# A minibinder against a bacterial DUF4276 family protein

Target, a bacterial DUF4276 family protein or one domain of it: MRLNFIVEGQTEETFVRDQLVPHLAERSIWVAVRCVQTSRKRNIKYSGGLASYAQARGDISRWMRGELGPDVRFTTMFDLFGLPNGFPGYDAASGLDPINRATALEKAMREDIGDKRLVPYIQVHEFEALVLADPTALSEEYPESAAGAERLKAMADGYASPELINGGSKTAPSKRIKQEIRGYRKSTSGPIITDRIGLPRLRDQCSHFGAWVDNLESLGSSA

Starting binder, 89 residues: MSRREREREREREERLRKLFEHKIERLEKLFNVYVRHGMPKRLAAREIIDKFEHKARVLRRRFGELRSFEEILRKAKRDFKRMVRELLR

Backbone model:
Amino acid sequence: MRLNFIVEGQTEETFVRDQLVPHLAERSIWVAVRCVQTSRKRNIKYSGGLASYAQARGDISRWMRGELGPDVRFTTMFDLFGLPNGFPGYDAASGLDPINRATALEKAMREDIGDKRLVPYIQVHEFEALVLADPTALSEEYPESAAGAERLKAMADGYASPELINGGSKTAPSKRIKQEIRGYRKSTSGPIITDRIGLPRLRDQCSHFGAWVDNLESLGSSA
Amino acid sequence: MSRREREREREREERLRKLFEHKIERLEKLFNVYVRHGMPKRLAAREIIDKFEHKARVLRRRFGELRSFEEILRKAKRDFKRMVRELLR
């Protein structure tokens, strides 16, 4: 079984390579990962974000056309925060609670692409929800910000899941971390912290993420 | 150029060495997982080489300002290449 990831950026690519690849290899699932736009022309600077759904759809479809057969699956890792307005089902999902909103958008993307090999995933609200699954890991990497890590822990303890820490422009998980942890950089820090936390704790604390990993694991047992 | 800044730089250099050492160990384990599950050794080696190169790029973004970064990277590359040669033997 092969599983191809199309991810929003370098943060997600590093996370997949560091933590999901070895985990899924134990289940005979071989992973490849690409960022949206990472295979673009030599004259175009690399982009690490989801600029438009049309571009993400194009990247997914191109990879699917290049890999035919029943033994390959495709999945995504896109942040719910900042999804483009053109994303399938964007308006219809806008009134739903965050997890139900992500689930509705995942379903709409699957229907729009129309290939049964797609297992779409949207991260609620952004990658840094996973960092907030155990903010004490931040104090180990940033000991000068130990007080900030404790404030983040106290804040996160107020939610049933780090995924529910809301994703407004001023309240997004990454903004909260940057306010408390001097030196935190979204592009390079996150995967180091999530690796220190470990996949079992990430799955335990983040139910939408955990359900996705459970789903990916089941691909290795498909007949 | 404070004493505290030099101590922090040394701590970050040691952290970087440990991150490379841990990655090399994990890639050795990954190679063995791949081969145990039926991947040919040459393909498994190509997979872990790609992952090492990716990790080196990520670590350069975080630690690339350290004066010793390139020296530490060269040592990590040598250690990794030796490990891959042993695995393919």
């Amino acid at each position: 079984m092969r599983l191809n990831f199309i991810v929003e950026g370098q943060t997600e690519e590093t996370f997949v390579r560091d933590q999901l690849v070895p985990h899924l290899a134990e289940r005979s699932i071989w992973v490849a990962v690409r960022c949206v736009q990472t295979s673009r022309k030599r004259n175009i600077k690399y982009s690490g974000g989801l600029a438009s759904y049309a571009q993400a759809r194009g990247d997914i479809s191109r990879w699917m056309r290049g890999e035919l057969g029943p033994d390959v699956r495709f999945t995504t890792m896109f942040d719910l925060f900042g999804l483009p307005n053109g994303f399938p089902g964007y308006d219809a999902a806008s009134g739903l609670d965050p997890i139900n909103r992500a689930t509705a958008l995942e379903k709409a993307m699957r229907e729009d692409i129309g290939d049964k090999r797609l297992v779409p995933y949207i991260q609620v609200h952004e990658f840094e929800a996973l960092v907030l699954a155990d903010p004490t890991a931040l104090s180990e990497e940033y000991p000068e910000s130990a007080a900030g890590a404790e404030r983040l822990k106290a804040m996160a303890d107020g939610y049933a899941s780090p995924e529910l820490i809301n994703g407004g422009s001023k309240t997004a998980p990454s903004k909260r971390i940057k306010q408390e942890i001097r030196g935190y950089r979204k592009s390079t820090s996150g995967p180091i912290i999530t690796d220190r936390i470990g996949l079992p704790r990430l799955r335990d604390q983040c139910s939408h993420f955990g359900a996705w990993v459970d789903n990916l694991e089941s691909l290795g047992s498909s007949a | 150029m404070s004493r505290r800044e030099r101590e922090r730089e040394r701590e970050r250099e040691e952290r970087l060495r440990k991150l490379f050492e841990h990655k090399i160990e994990r890639l050795e384990k990954l190679f063995n997982v791949y081969v145990r599950h039926g991947m040919p050794k040459r393909l498994a080696a190509r997979e872990i080489i790609d992952k090492f190169e990716h990790k080196a790029r990520v670590l350069r973004r975080r630690f690339g300002e350290l004066r010793s970064f390139e020296e530490i990277l060269r040592k990590a590359k040598r250690d990794f290449k030796r490990m891959v040669r042993e695995l393919l033997r």

The site ran along a helical stretch of the target, from Gln10 to Glu26, and on to Trp30 in a strand. Beside it lay a second patch that included Glu141, Arg185, Thr188, Ile192 and Arg196. The binder faced both with its first two helices.

All structures and outcomes here were computed, and none was measured. Each candidate was compared with its parent, the best design up to that point.

## The Trp30 and Glu141 ends of the site

Against the starting design, His37→Lys + Phe63→Tyr was predicted to give a far better binder. In helix 1, His37 had touched the target's Glu26 and Trp30 and hydrogen-bonded to Ser28, whereas lysine lay against Glu26 alone. In helix 2, Phe63 had lacked a steady partner, and tyrosine gained a hydrogen bond to the target's Glu141. Both new side chains suit acidic neighbours, but their contributions could not be separated. This candidate became the parent.

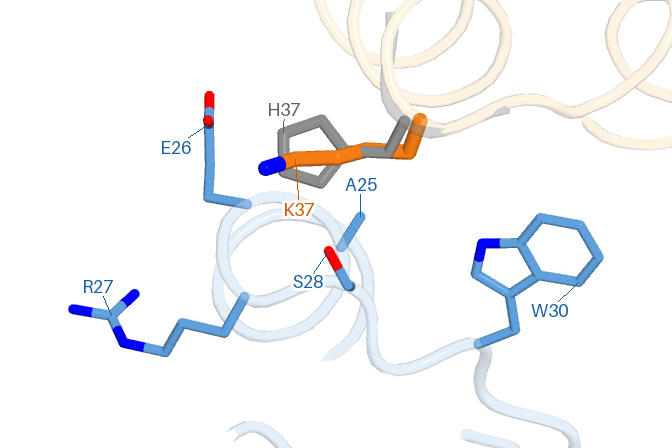
His37→Lys near the target's Glu26, Ser28 and Trp30, with the old side chain gray, the new one orange and target residues blue. These views use one predicted model apiece and draw its polar contacts as dashes; some don't hold up in repeat predictions, and the text doesn't count them.

With Arg8→Ala + Met39→Trp, the modelled grip on the target was far worse. Arg8, in helix 1, had made no lasting contact, while Met39, in the loop after that helix, had rested on the target's Trp30. The candidate could not be placed reliably on the target. A bulky indole may have fitted poorly beside Trp30, though neither edit was tested alone.

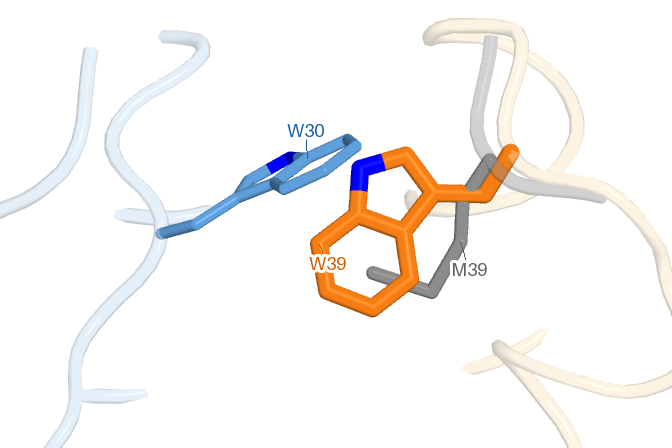
Met39→Trp beside the target's Trp30, with the variant laid onto the parent's pose.

## Along the target's helix, from Thr14 to Glu26

The predicted affinity of the Lys55→Glu candidate was far lower than the parent's. In helix 2, Lys55 had formed a salt bridge with the target's Asp18, and glutamate put a negative charge beside that same carboxylate. Repulsion probably outweighed the contacts that the binder's His54 gained with the target's Glu13 and Thr14.

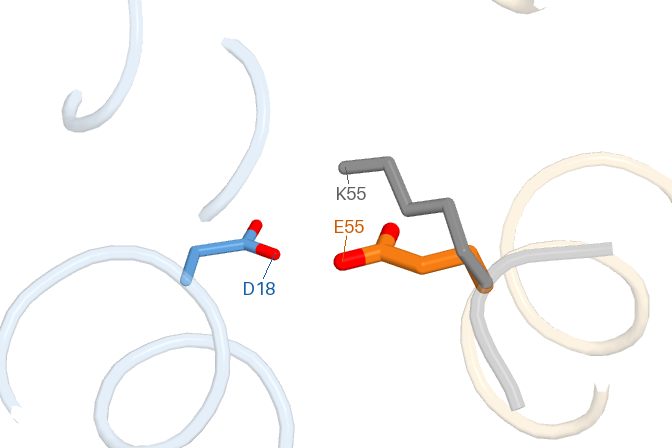
Lys55→Glu next to the target's Asp18.

Lys37→Arg was predicted to leave a much poorer binder. Where lysine had leaned on the target's Glu26, arginine hydrogen-bonded to that residue's backbone and touched Trp30. The charge was unchanged and the contacts looked reasonable, so they did not explain the loss.

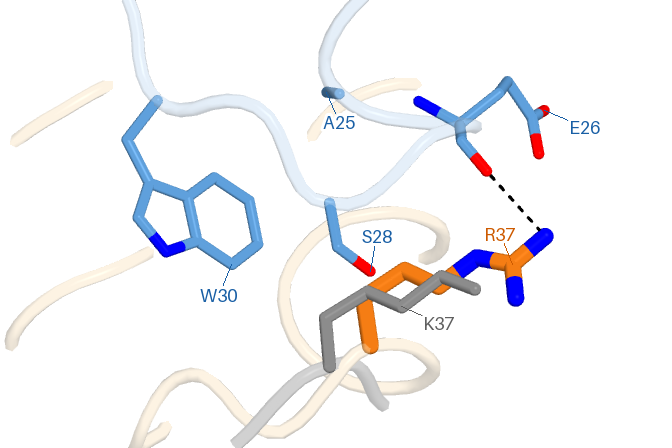
Lys37→Arg among the target's Ala25, Glu26, Ser28 and Trp30.

With Leu30→Ile + His54→Leu, the binder held the target far less well in the model. Leu30, in helix 1, had sat against the target's Val21 and Pro22, and His54 against Thr14 and Arg17. No dependable binding arrangement emerged. Isoleucine branches closer to the backbone, and leucine lacks histidine's polar ring, so either could have spoiled the fit.

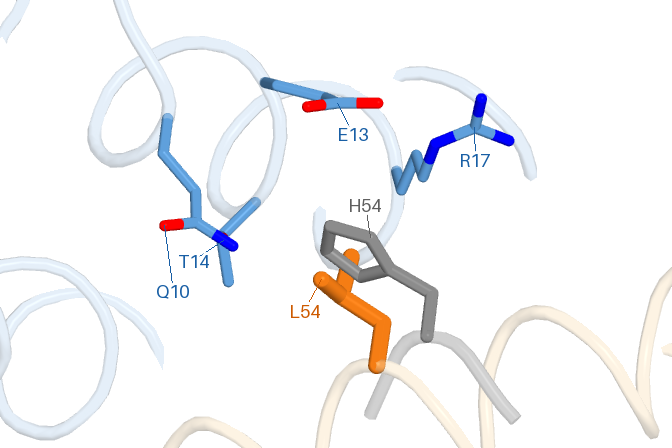
His54→Leu facing the target's Gln10, Glu13, Thr14 and Arg17.

For Arg36→Leu, computed affinity fell far below the parent's. Arg36, late in helix 1, had formed a salt bridge with the target's Glu26, and with leucine the binder's placement became uncertain. A hydrophobic side chain was perhaps a poor neighbour for this acidic edge.

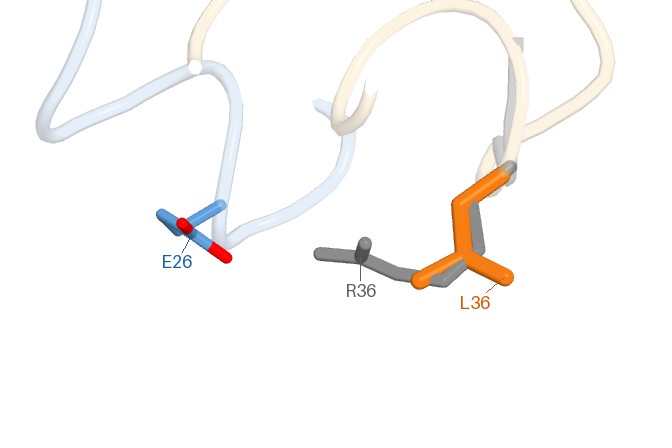
Arg36→Leu near the target's Glu26, with the variant superimposed on the parent's pose.

## The patch between Glu141 and Arg196

Against the parent, Leu19→Tyr was predicted to make a better binder. Leu19, in helix 1, had had no consistent contact with the target. Tyrosine lay against the target's Glu141, Ile192 and Arg196 and hydrogen-bonded to both charged residues. Its longer reach and polar tip apparently suited this partly greasy, partly charged surface. The edit was carried forward.

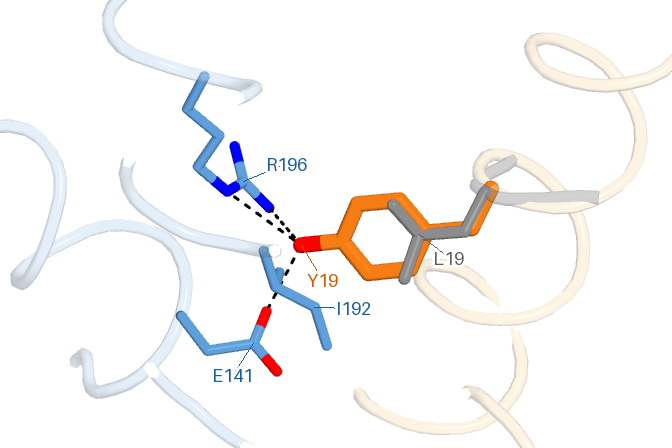
Leu19→Tyr with the target's Glu141, Ile192 and Arg196.

## Arg17 and Trp30

With Asp50→Asn, the predicted grip weakened sharply. Asp50, in helix 2, had formed a salt bridge with the target's Arg17. Asparagine held no steady contact, although the binder's Arg61 now touched the target's Thr188. Since aspartate and asparagine are nearly the same size, the missing charge was the likely cause.

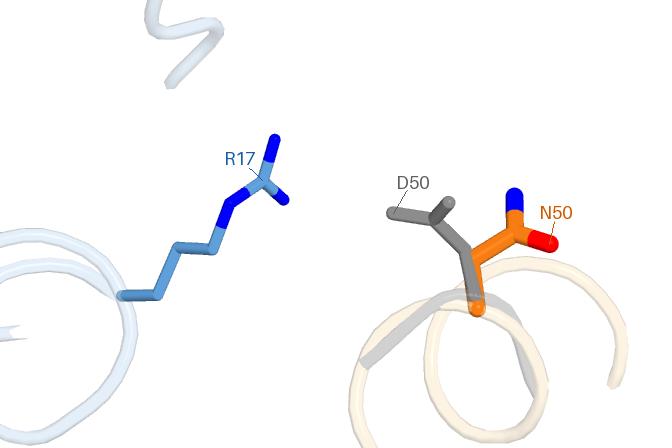
Asp50→Asn opposite the target's Arg17.

The Met39→Phe candidate's modelled affinity was lower than the parent's. Both side chains rested on the target's Trp30, so the contacts alone gave no reason. Flexible methionine may adapt to that surface better than a rigid ring, which would also fit the earlier tryptophan candidate.

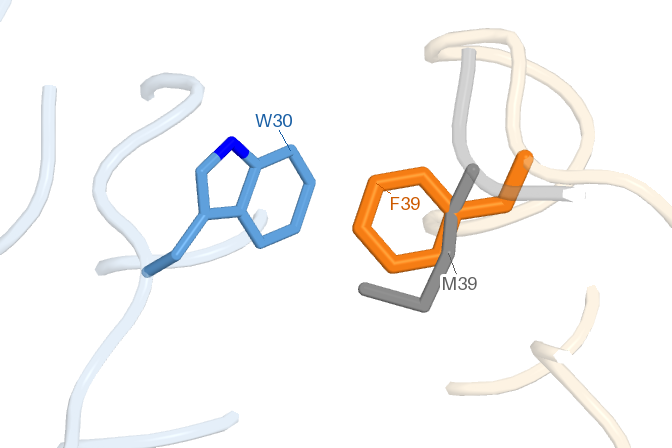
Met39→Phe against the target's Trp30.

## Around Glu141 and Thr188

Arg15→Ala + His54→Ala was predicted to leave a far poorer binder. Arg15, in helix 1, had engaged the target's Glu141 through a salt bridge, a hydrogen bond to its backbone and side-chain packing, despite lying near the like-charged Arg196. His54 had covered the target's Thr14 and Arg17. With both shortened, the model found no convincing placement, and the loss could not be assigned to either one.

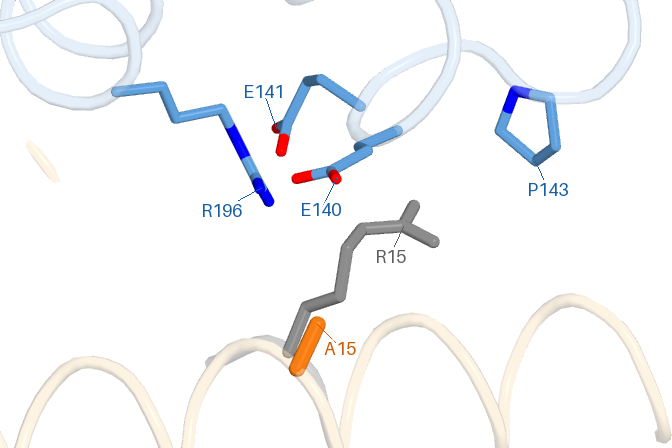
Arg15→Ala near the target's Glu140, Glu141, Pro143 and Arg196, with the variant overlaid on the parent's pose.

With Arg61→Gln + Arg62→His, late in helix 2, the binder gripped the target better in the model. Arg61 had only grazed the target's Gln10 and Thr188, whereas glutamine hydrogen-bonded to Gln10 and settled against Thr188. Arg62 had contacted the target's Glu141, Tyr142 and Ile192, with a salt bridge to Glu141. Histidine instead hydrogen-bonded to Glu141 and Thr188 and nestled against Thr188, Ser189 and Ile192.

Both new residues also hydrogen-bonded through their backbones to the target's Arg185. Shorter, less charged side chains may have let the helix sit closer to that arginine. The pair entered the parent together.

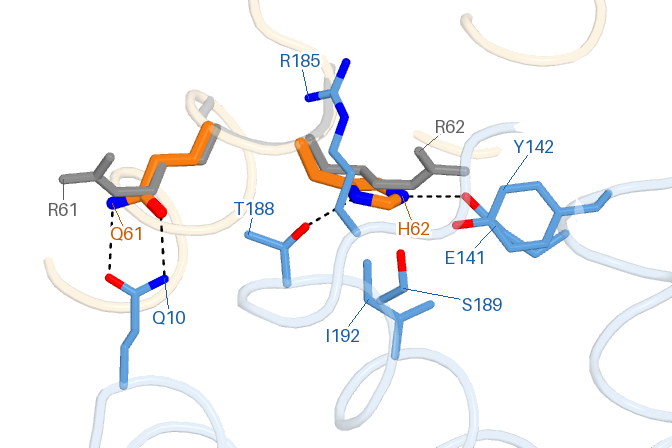
Arg61→Gln + Arg62→His among the target's Gln10, Glu141, Arg185, Thr188 and Ile192.

The computed affinity of the Tyr19→Lys candidate was about the same as the parent's. Lysine retained the contact with the target's Ile192 and formed a salt bridge to Glu141, but gave up tyrosine's interactions with Arg196. Reaching Glu141 and Ile192, which leucine had not done, seemed to be enough. The parent kept tyrosine.

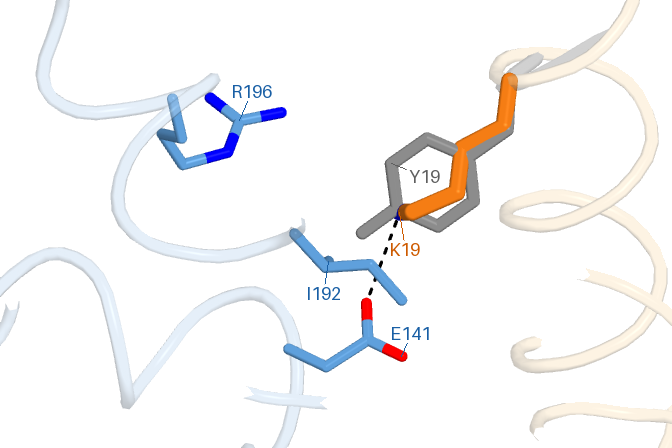
Tyr19→Lys with the target's Glu141, Ile192 and Arg196.

## Asp18, Glu26 and the loop edges

Lys55→Asn was predicted to leave binding essentially unchanged. A hydrogen bond replaced the salt bridge to the target's Asp18, and other contacts shifted, including a new salt bridge from the binder's Lys23 to the target's Asp195. Taken with the glutamate result, this suggested that Asp18 accepted a neutral donor but not another acid. Lys55 stayed.

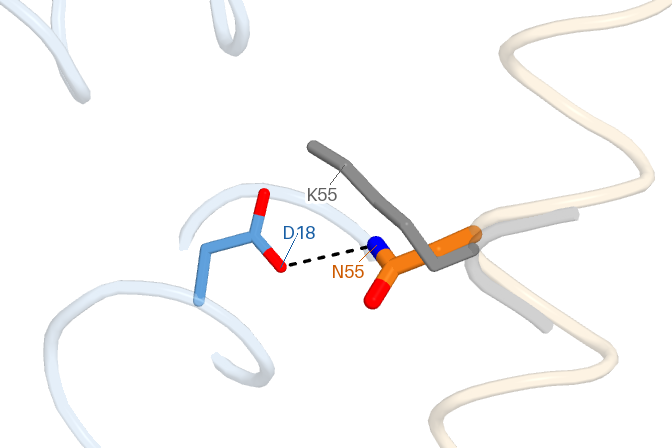
Lys55→Asn beside the target's Asp18.

With Arg36→Lys, the modelled grip was much as before. In this parent, Arg36 only brushed the target's Glu26, and lysine had no persistent contact. The earlier leucine result may therefore have reflected a need for polarity or positive charge more than for a particular salt bridge. The edit was not kept.

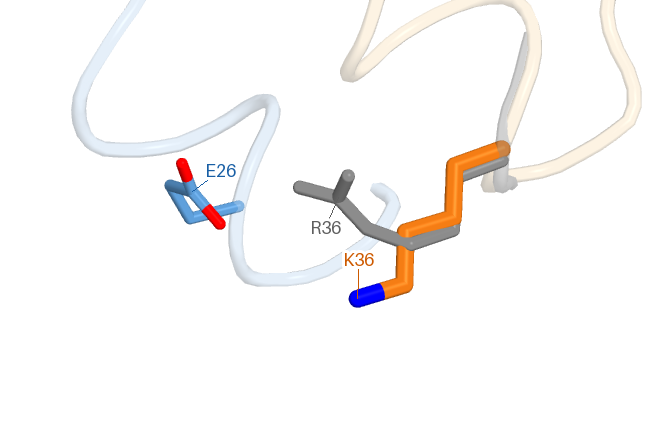
Arg36→Lys near the target's Glu26.

For Arg8→Gln + Gln61→Phe, predicted affinity was about level with the parent's. Arg8 had by now formed a salt bridge with the target's Glu144, and glutamine kept only a packing contact there. Phenylalanine exchanged the target's Gln10 and Thr188 for Ile44 and Lys45, while preserving the backbone hydrogen bond to Arg185. Both positions may be tolerant, or the effects may have cancelled. The parent was retained.

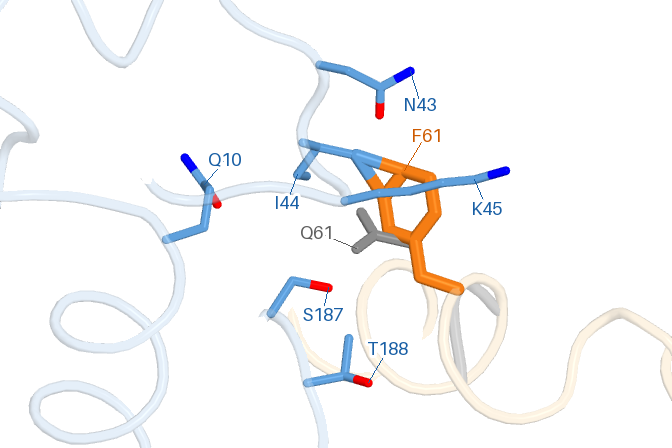
Gln61→Phe near the target's Gln10, Ile44, Lys45 and Thr188.

## What the target wants

The best design carried Leu19→Tyr + His37→Lys + Arg61→Gln + Arg62→His + Phe63→Tyr and was predicted to bind far better than the start.

Final binder: MSRREREREREREERLRKYFEHKIERLEKLFNVYVRKGMPKRLAAREIIDKFEHKARVLRQHYGELRSFEEILRKAKRDFKRMVRELLR

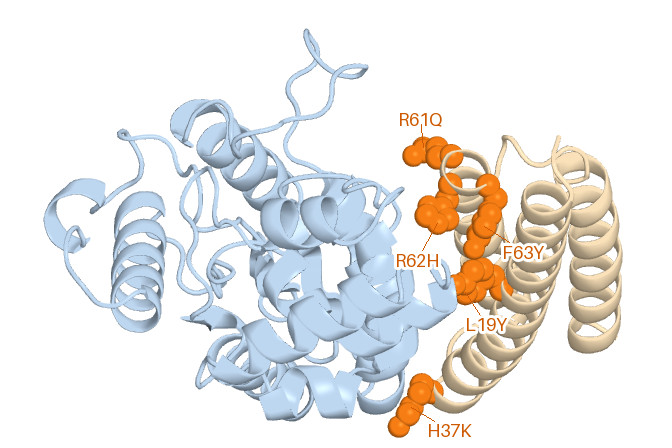
The final complex, with the target pale blue, the binder pale orange and side chains that differ from the start as orange spheres.

The predictions favored surrounding the target's Glu141 with polar partners: the binder's Arg15, His62 and Tyr63, plus tyrosine or lysine at position 19, which also reached the target's Ile192. Gln61 with His62 suited the surface around the target's Arg185 and Thr188.

Along the target's helix, they favored an acid at binder position 50 for Arg17 and a hydrogen-bond donor at 55 for Asp18. Near the target's Glu26 and Trp30, they favored a basic residue at binder position 36, lysine at 37 and methionine at 39. The binder's Leu30 covered the target's Val21 and Pro22, and its His54 covered Thr14 and Arg17. Both looked worth keeping, although they, like Arg15, were changed only in paired edits.

The binder changes to avoid, on these predictions, were an acid at 55, loss of the charge at 50, leucine at 36, arginine at 37 and an aromatic ring at 39.